Student: The target is a bacterial four-helix bundle protein: MRKDKLSEQSMNFSIAIIGLVKELKTKKESIICSQIGRSGTSIGANIREAQYAHGKADFIAKLQIALKESNETGYWLELLCKTKYINETQYKELDAMCTSLRVMLISSVNTAKEKQGGAEK

The starting binder is a nanobody: EVQLLESGGGEVQPGGSLRLSCAASGSTSGLLGMSWYRQAPGKQREWVSTIFNNGVTRYAESVKGRFTISRDNAKNTLYLQMSSLRAEDTAVYYCARLYKGRDDPTVLKRYWGQGTLVTVKP

Predicted complex (target, then binder):
């Protein structure tokens, strides 16, 4: 049940990013649009790949890639706000969704490392 | 239908405390997040705090260490505990929910309460 929440929330964020990309295209913004489209949707893609990981090390590696993508996405969101392509309310809402994923990913990585460490000698 | 009703606002002296509540009704299907915002006279509505479904909280820099967001899922109620209040905290406080659009999930739907006034007397 709780494992499905990370997948569900990352899909919801990817969908929100697609909505943002549509909006940016109508505003003729093409530099950041391409970058945030890739990074924002890659979070969920790597979470999905982690579900098919071969072992704990591979699982952790996939989640760490998702974390990296979430940090990059946060940067693009801030840049869009500072260049006035999105307003403060939209920025704060998308940033909050992105941060929620980051926190869940950190928690999942920490839990996986604890179980891996517990299995050692 | 999503309905949000804030309460707990009032007048307080500097350094005082207040606890705001937001009673929610309606579906939680598609709910993405819950937040507090505030709007001082003549200013834009500004973000205060967010609580995520996993319990993680975020705060605006101006309120860190003084405000605490929490929720009671059994009562469908969002809280904001405010302490060490300052004159610049005077504002109408709004609770907000963000939902995924039903017809087009790439379009986000925002629901606001009517607000509750907090006045910190100088």

Where do they meet?

Tutor: On the target's helices. The binder's CDR1 and CDR3 reach the stretch from target N12 to G19, while CDR2, CDR3 and framework W47 cover target K92 to S100. Numbering runs sequentially along each chain, not by an antibody scheme. All structures and effects on binding here are computed predictions, not measurements.

Student: What about P to T at position 105 with T to S at position 106?

Tutor: That candidate ranks far worse. In CDR3, P105 rests against target I15, and T106 against I15, I18 and G19. The mutated binder cannot be placed reliably, and neither mutation can be blamed alone.

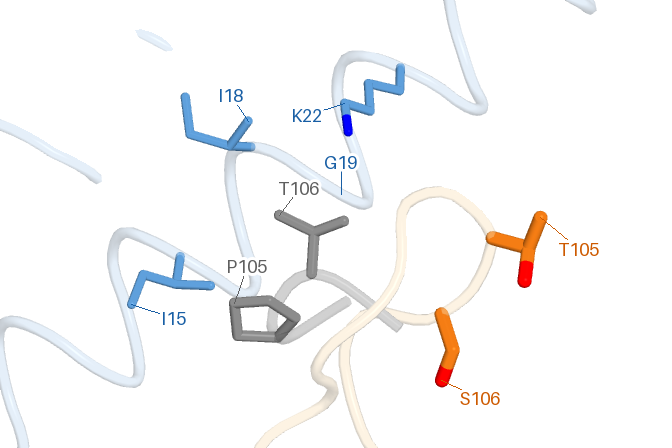
P to T at position 105 and T to S at position 106, overlaid on the earlier pose, with old side chains gray, new ones orange, and target I15, I18, G19 and K22 blue. Dashes in these pictures mark polar contacts in a single prediction; the description keeps to bonds found in a majority of the models.

Student: And L to Y at position 98?

Tutor: It is predicted to impair binding severely. L98 in CDR3 lies against target E93, and with tyrosine no convincing complex emerges. An aromatic ring may be too bulky there.

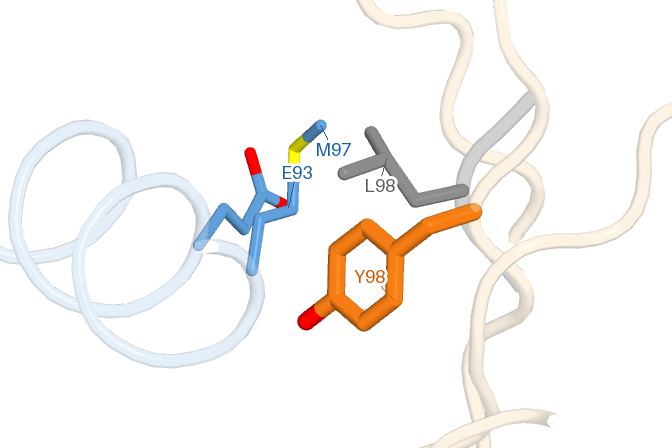
L to Y at position 98, overlaid on the earlier pose near target E93 and M97.

Student: F to L at position 52, with T to I at position 106?

Tutor: This is a much poorer predicted binder. F52 in CDR2 covers target A96, M97 and S100, while isoleucine removes T106's hydroxyl beside target I18. The new pose is too uncertain to explain the result.

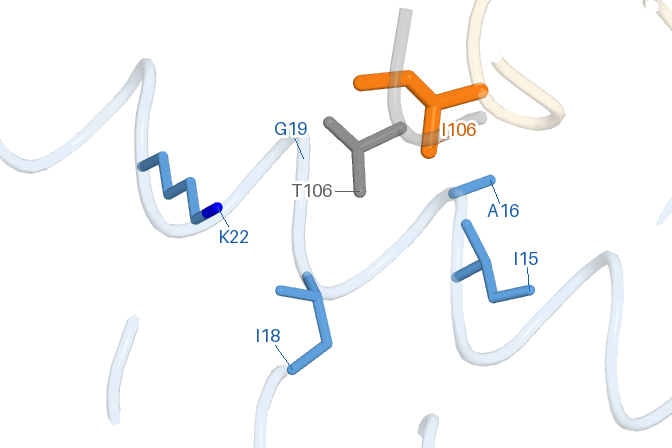
T to I at position 106, with target I15, I18, G19 and K22.

Student: How about T to L at position 50 and P to F at position 105?

Tutor: They underperform badly in silico. Binder T50 only grazes target A96, and P105 meets target I15. Both replacements are larger, so crowding is plausible, but there is no dependable pose to check.

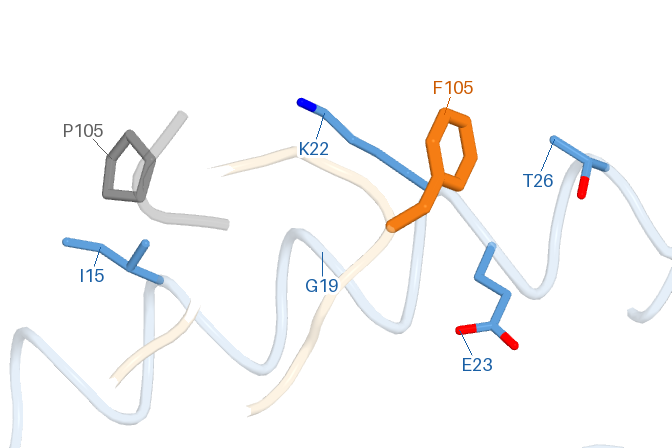
P to F at position 105, overlaid on the earlier pose near target I15, G19 and K22.

Student: F to V at position 52?

Tutor: That is predicted to improve binding greatly, and it becomes the current lead. Valine keeps target A96 and S100 but gives up M97, and binder T50 now settles against A96. A short, branched side chain probably lets CDR2 sit closer to these small target residues. Leucine came with a second mutation, so it offers no clean comparison.

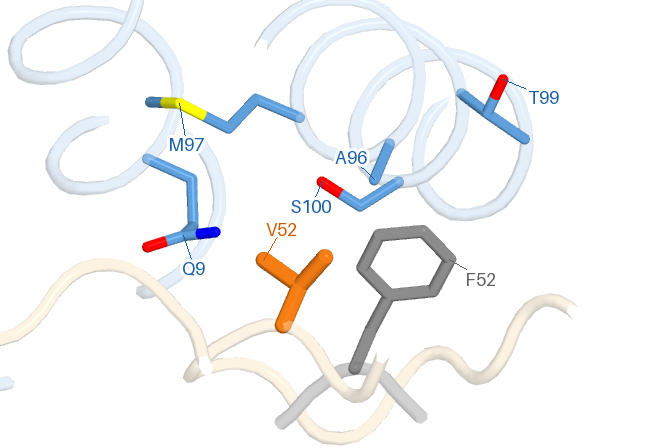
F to V at position 52, with target A96, M97 and S100.

Student: What does T to G at position 106 do?

Tutor: It ranks worse. In the current lead, T106 touches target I18 and hydrogen-bonds to K22, whereas glycine merely brushes I15, A16 and G19. Binder L108 gains target A16, but binder K100 loses its packing against target N12. The losses seem to outweigh the gain.

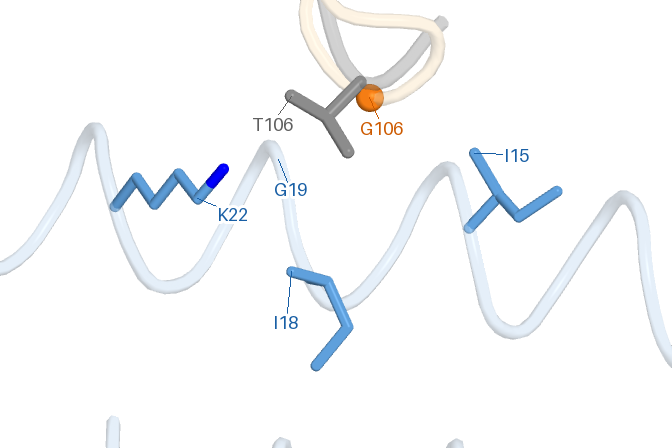
T to G at position 106, with target I15, I18, G19 and K22.

Student: And G to L at position 33 together with T to G at position 106?

Tutor: This candidate outperforms the current lead in silico, so both mutations carry forward. G33 in CDR1 has no stable contact, but leucine reaches target E93 and M97, presumably filling vacant space. Position 106 loses its contacts as before, while binder L108 gains target A16 and binder R58 hydrogen-bonds to target T99. Since G106 alone ranks worse, the credit goes to L33.

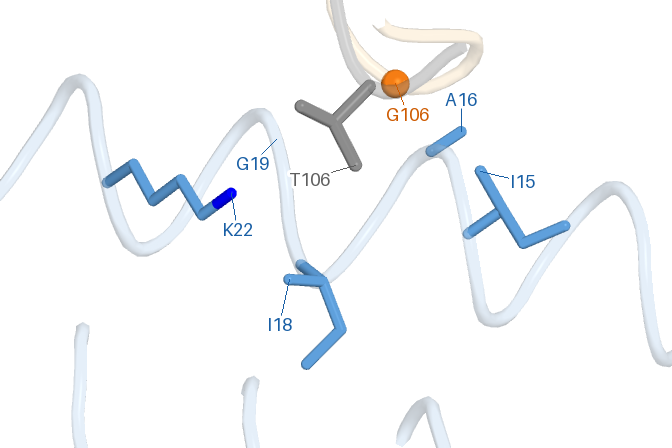
T to G at position 106, with target I15, A16, I18, G19 and K22.

Student: P to V at position 105?

Tutor: It is predicted to be very harmful. Valine loses proline's contact with target I15, and a new hydrogen bond from binder N53 to target Q9 does not compensate. Proline restricts the backbone, so it may hold the loop in a shape that a merely hydrophobic residue cannot.

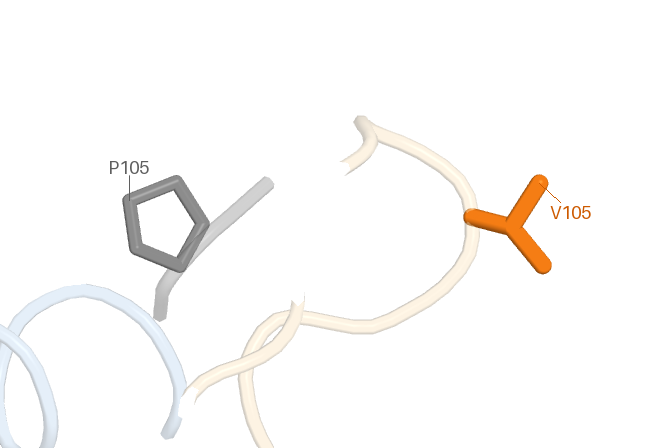
P to V at position 105, with the old binder overlaid on the new pose and no target residue close enough to draw.

Student: What about L to G at position 33 with P to L at position 105?

Tutor: That ranks far worse. It removes the side chains touching target E93, M97 and I15, and leaves no credible pose. The earlier candidate with G33 and G106 still docks and differs only at position 105, which implicates the proline's replacement.

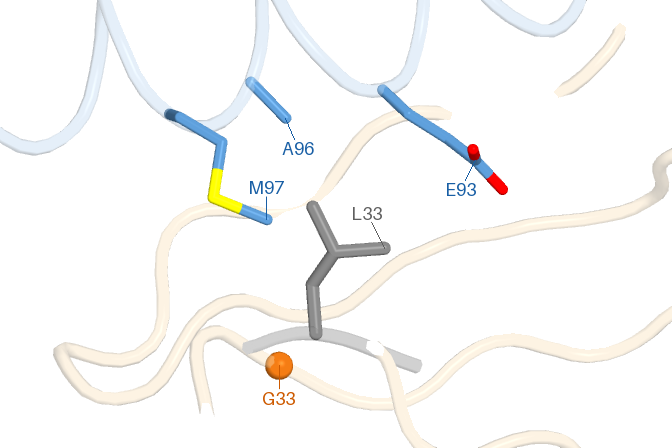
L to G at position 33, with target E93, A96 and M97.

Student: S to F at position 29 and G to D at position 101?

Tutor: The pair makes a poorer predicted binder. Neither position, in CDR1 and CDR3 respectively, touches the target consistently before or after, so the contacts do not explain it.

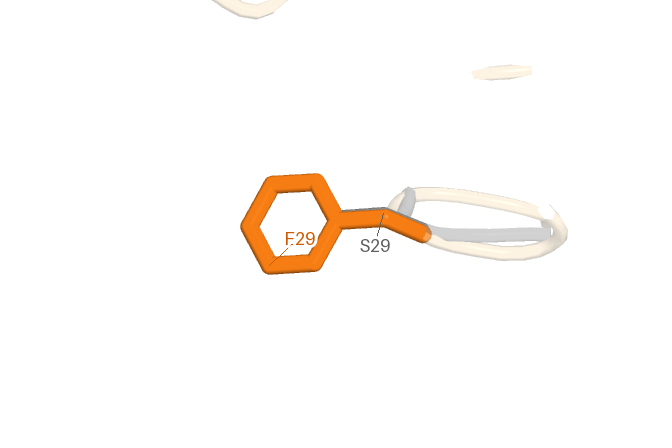
S to F at position 29, with no target residue close enough to draw.

Student: V to T at position 107?

Tutor: It is predicted to impair binding sharply. Neither side chain has a lasting target contact, yet binder P105 trades its packing against target I15 for a backbone hydrogen bond to K22. Swapping a methyl for a hydroxyl may rearrange CDR3.

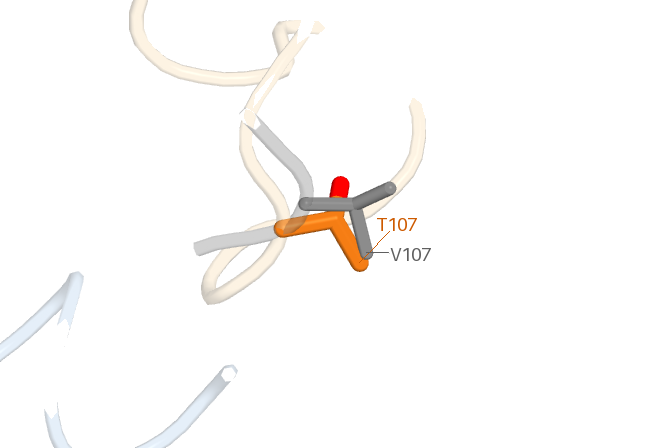
V to T at position 107, with no target residue in range.

Student: How do L to N at position 33 and N to S at position 54 fare?

Tutor: They rank far worse. In the current lead, L33 meets target E93 and M97, and N54 in CDR2 meets target M104. The candidate has no trustworthy pose. Polar asparagine may suit the methionine poorly, but the two effects cannot be separated.

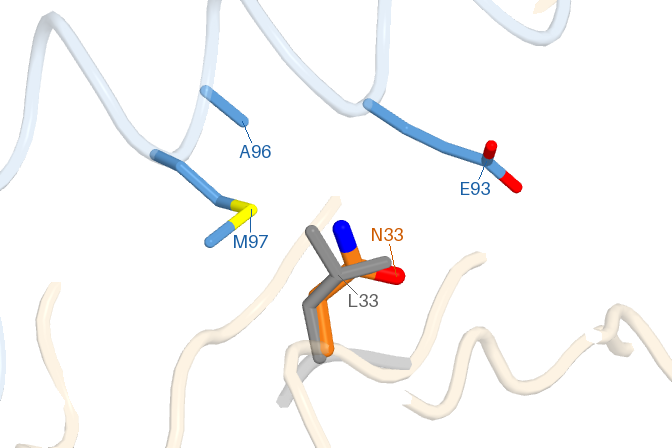
L to N at position 33, overlaid on the earlier pose near target E93, A96 and M97.

Student: L to F at position 98?

Tutor: It underperforms heavily in silico. Phenylalanine touches target E93 just as leucine does, so the contacts give no reason. Taken with tyrosine, it suggests that a large, flat ring fits poorly here, with or without a hydroxyl.

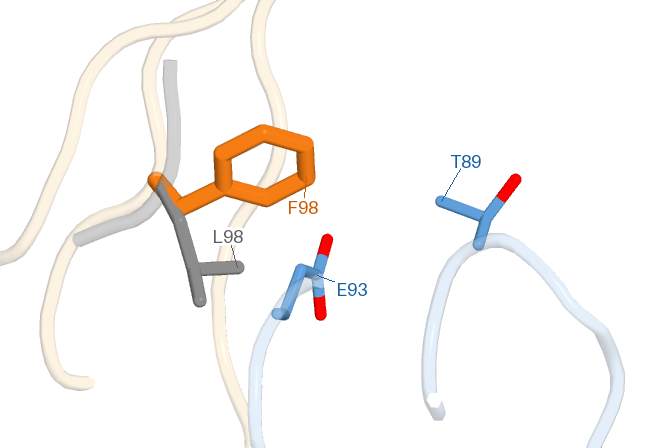
L to F at position 98, with target T89 and E93.

Student: N to G at position 54, with L to S at position 108?

Tutor: Together they are predicted to be harmful. G54 loses target M104 and only skims Q9 and S100, while S108 loses target A16. Binder V52 shifts from target S100 to M97, and binder V56 from target V103 to A96. Binder T50 loses A96, and binder W47 gains target T89. Lost packing at either mutated position could be responsible.

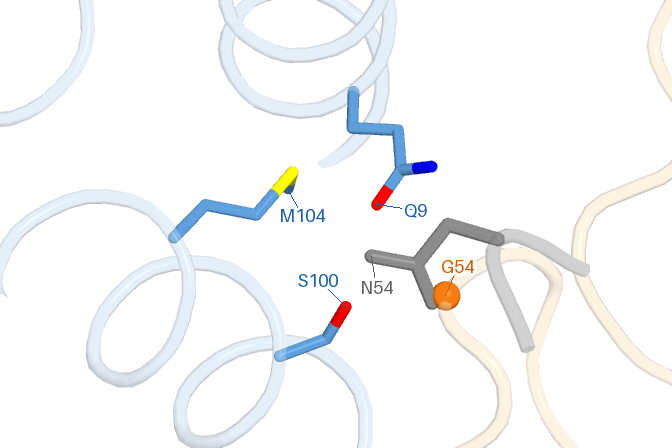
N to G at position 54, with target Q9, S100 and M104.

Student: And P to D at position 105?

Tutor: It ranks far worse. Aspartate loses target I15, and distant contacts change too. Binder S35 and Y37 hydrogen-bond to target E93, while binder L98 and R110 stop packing against it and binder V56 leaves target V103. As with valine, new hydrogen bonds do not appear to make up for lost packing.

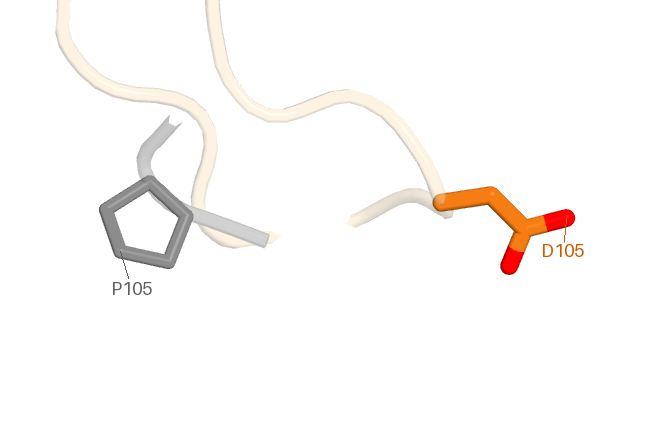
P to D at position 105, with the old binder overlaid on the new pose and no target residue in range.

Student: Which design is best overall?

Tutor: The current lead, which carries G to L at position 33, F to V at position 52 and T to G at position 106. It ranks far better than the start, and its interface is predicted with confidence.

Its sequence is: EVQLLESGGGEVQPGGSLRLSCAASGSTSGLLLMSWYRQAPGKQREWVSTIVNNGVTRYAESVKGRFTISRDNAKNTLYLQMSSLRAEDTAVYYCARLYKGRDDPGVLKRYWGQGTLVTVKP

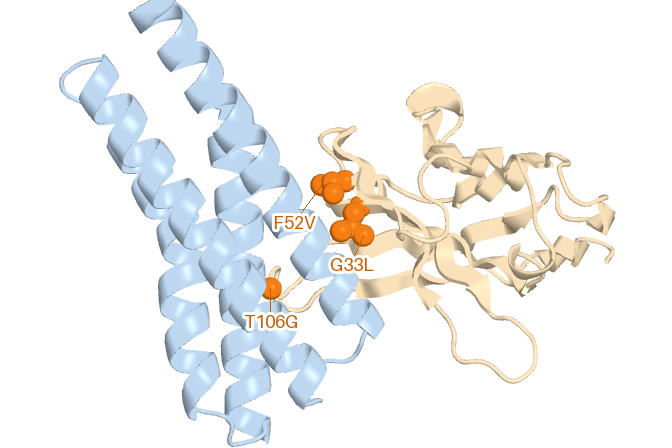
The final complex, with the target pale blue, the binder pale orange and side chains that differ from the start as orange spheres.

Student: So what does this target want from a binder?

Tutor: The predictions favor aliphatic side chains sized to the helix running from target E93 to S100: leucine at binder position 33 against E93 and M97, compact valine at 52 over A96 and S100, and leucine at 98 beside E93. In CDR3 they also favor proline at 105 against target I15, and valine at 107 despite its lack of steady contact. Binder L108 covers target A16, and binder N54 meets target M104. Glycine at 106 accompanies L33 without evidence of any benefit of its own.

Around this packing, modelled salt bridges join binder R58, D104 and R110 to target D95, K22 and E93 respectively, and binder K100 hydrogen-bonds to target N12, though no candidate tests these residues. The predictions argue against aromatic rings at positions 52 and 98, polar threonine at 107, and replacing the proline at 105.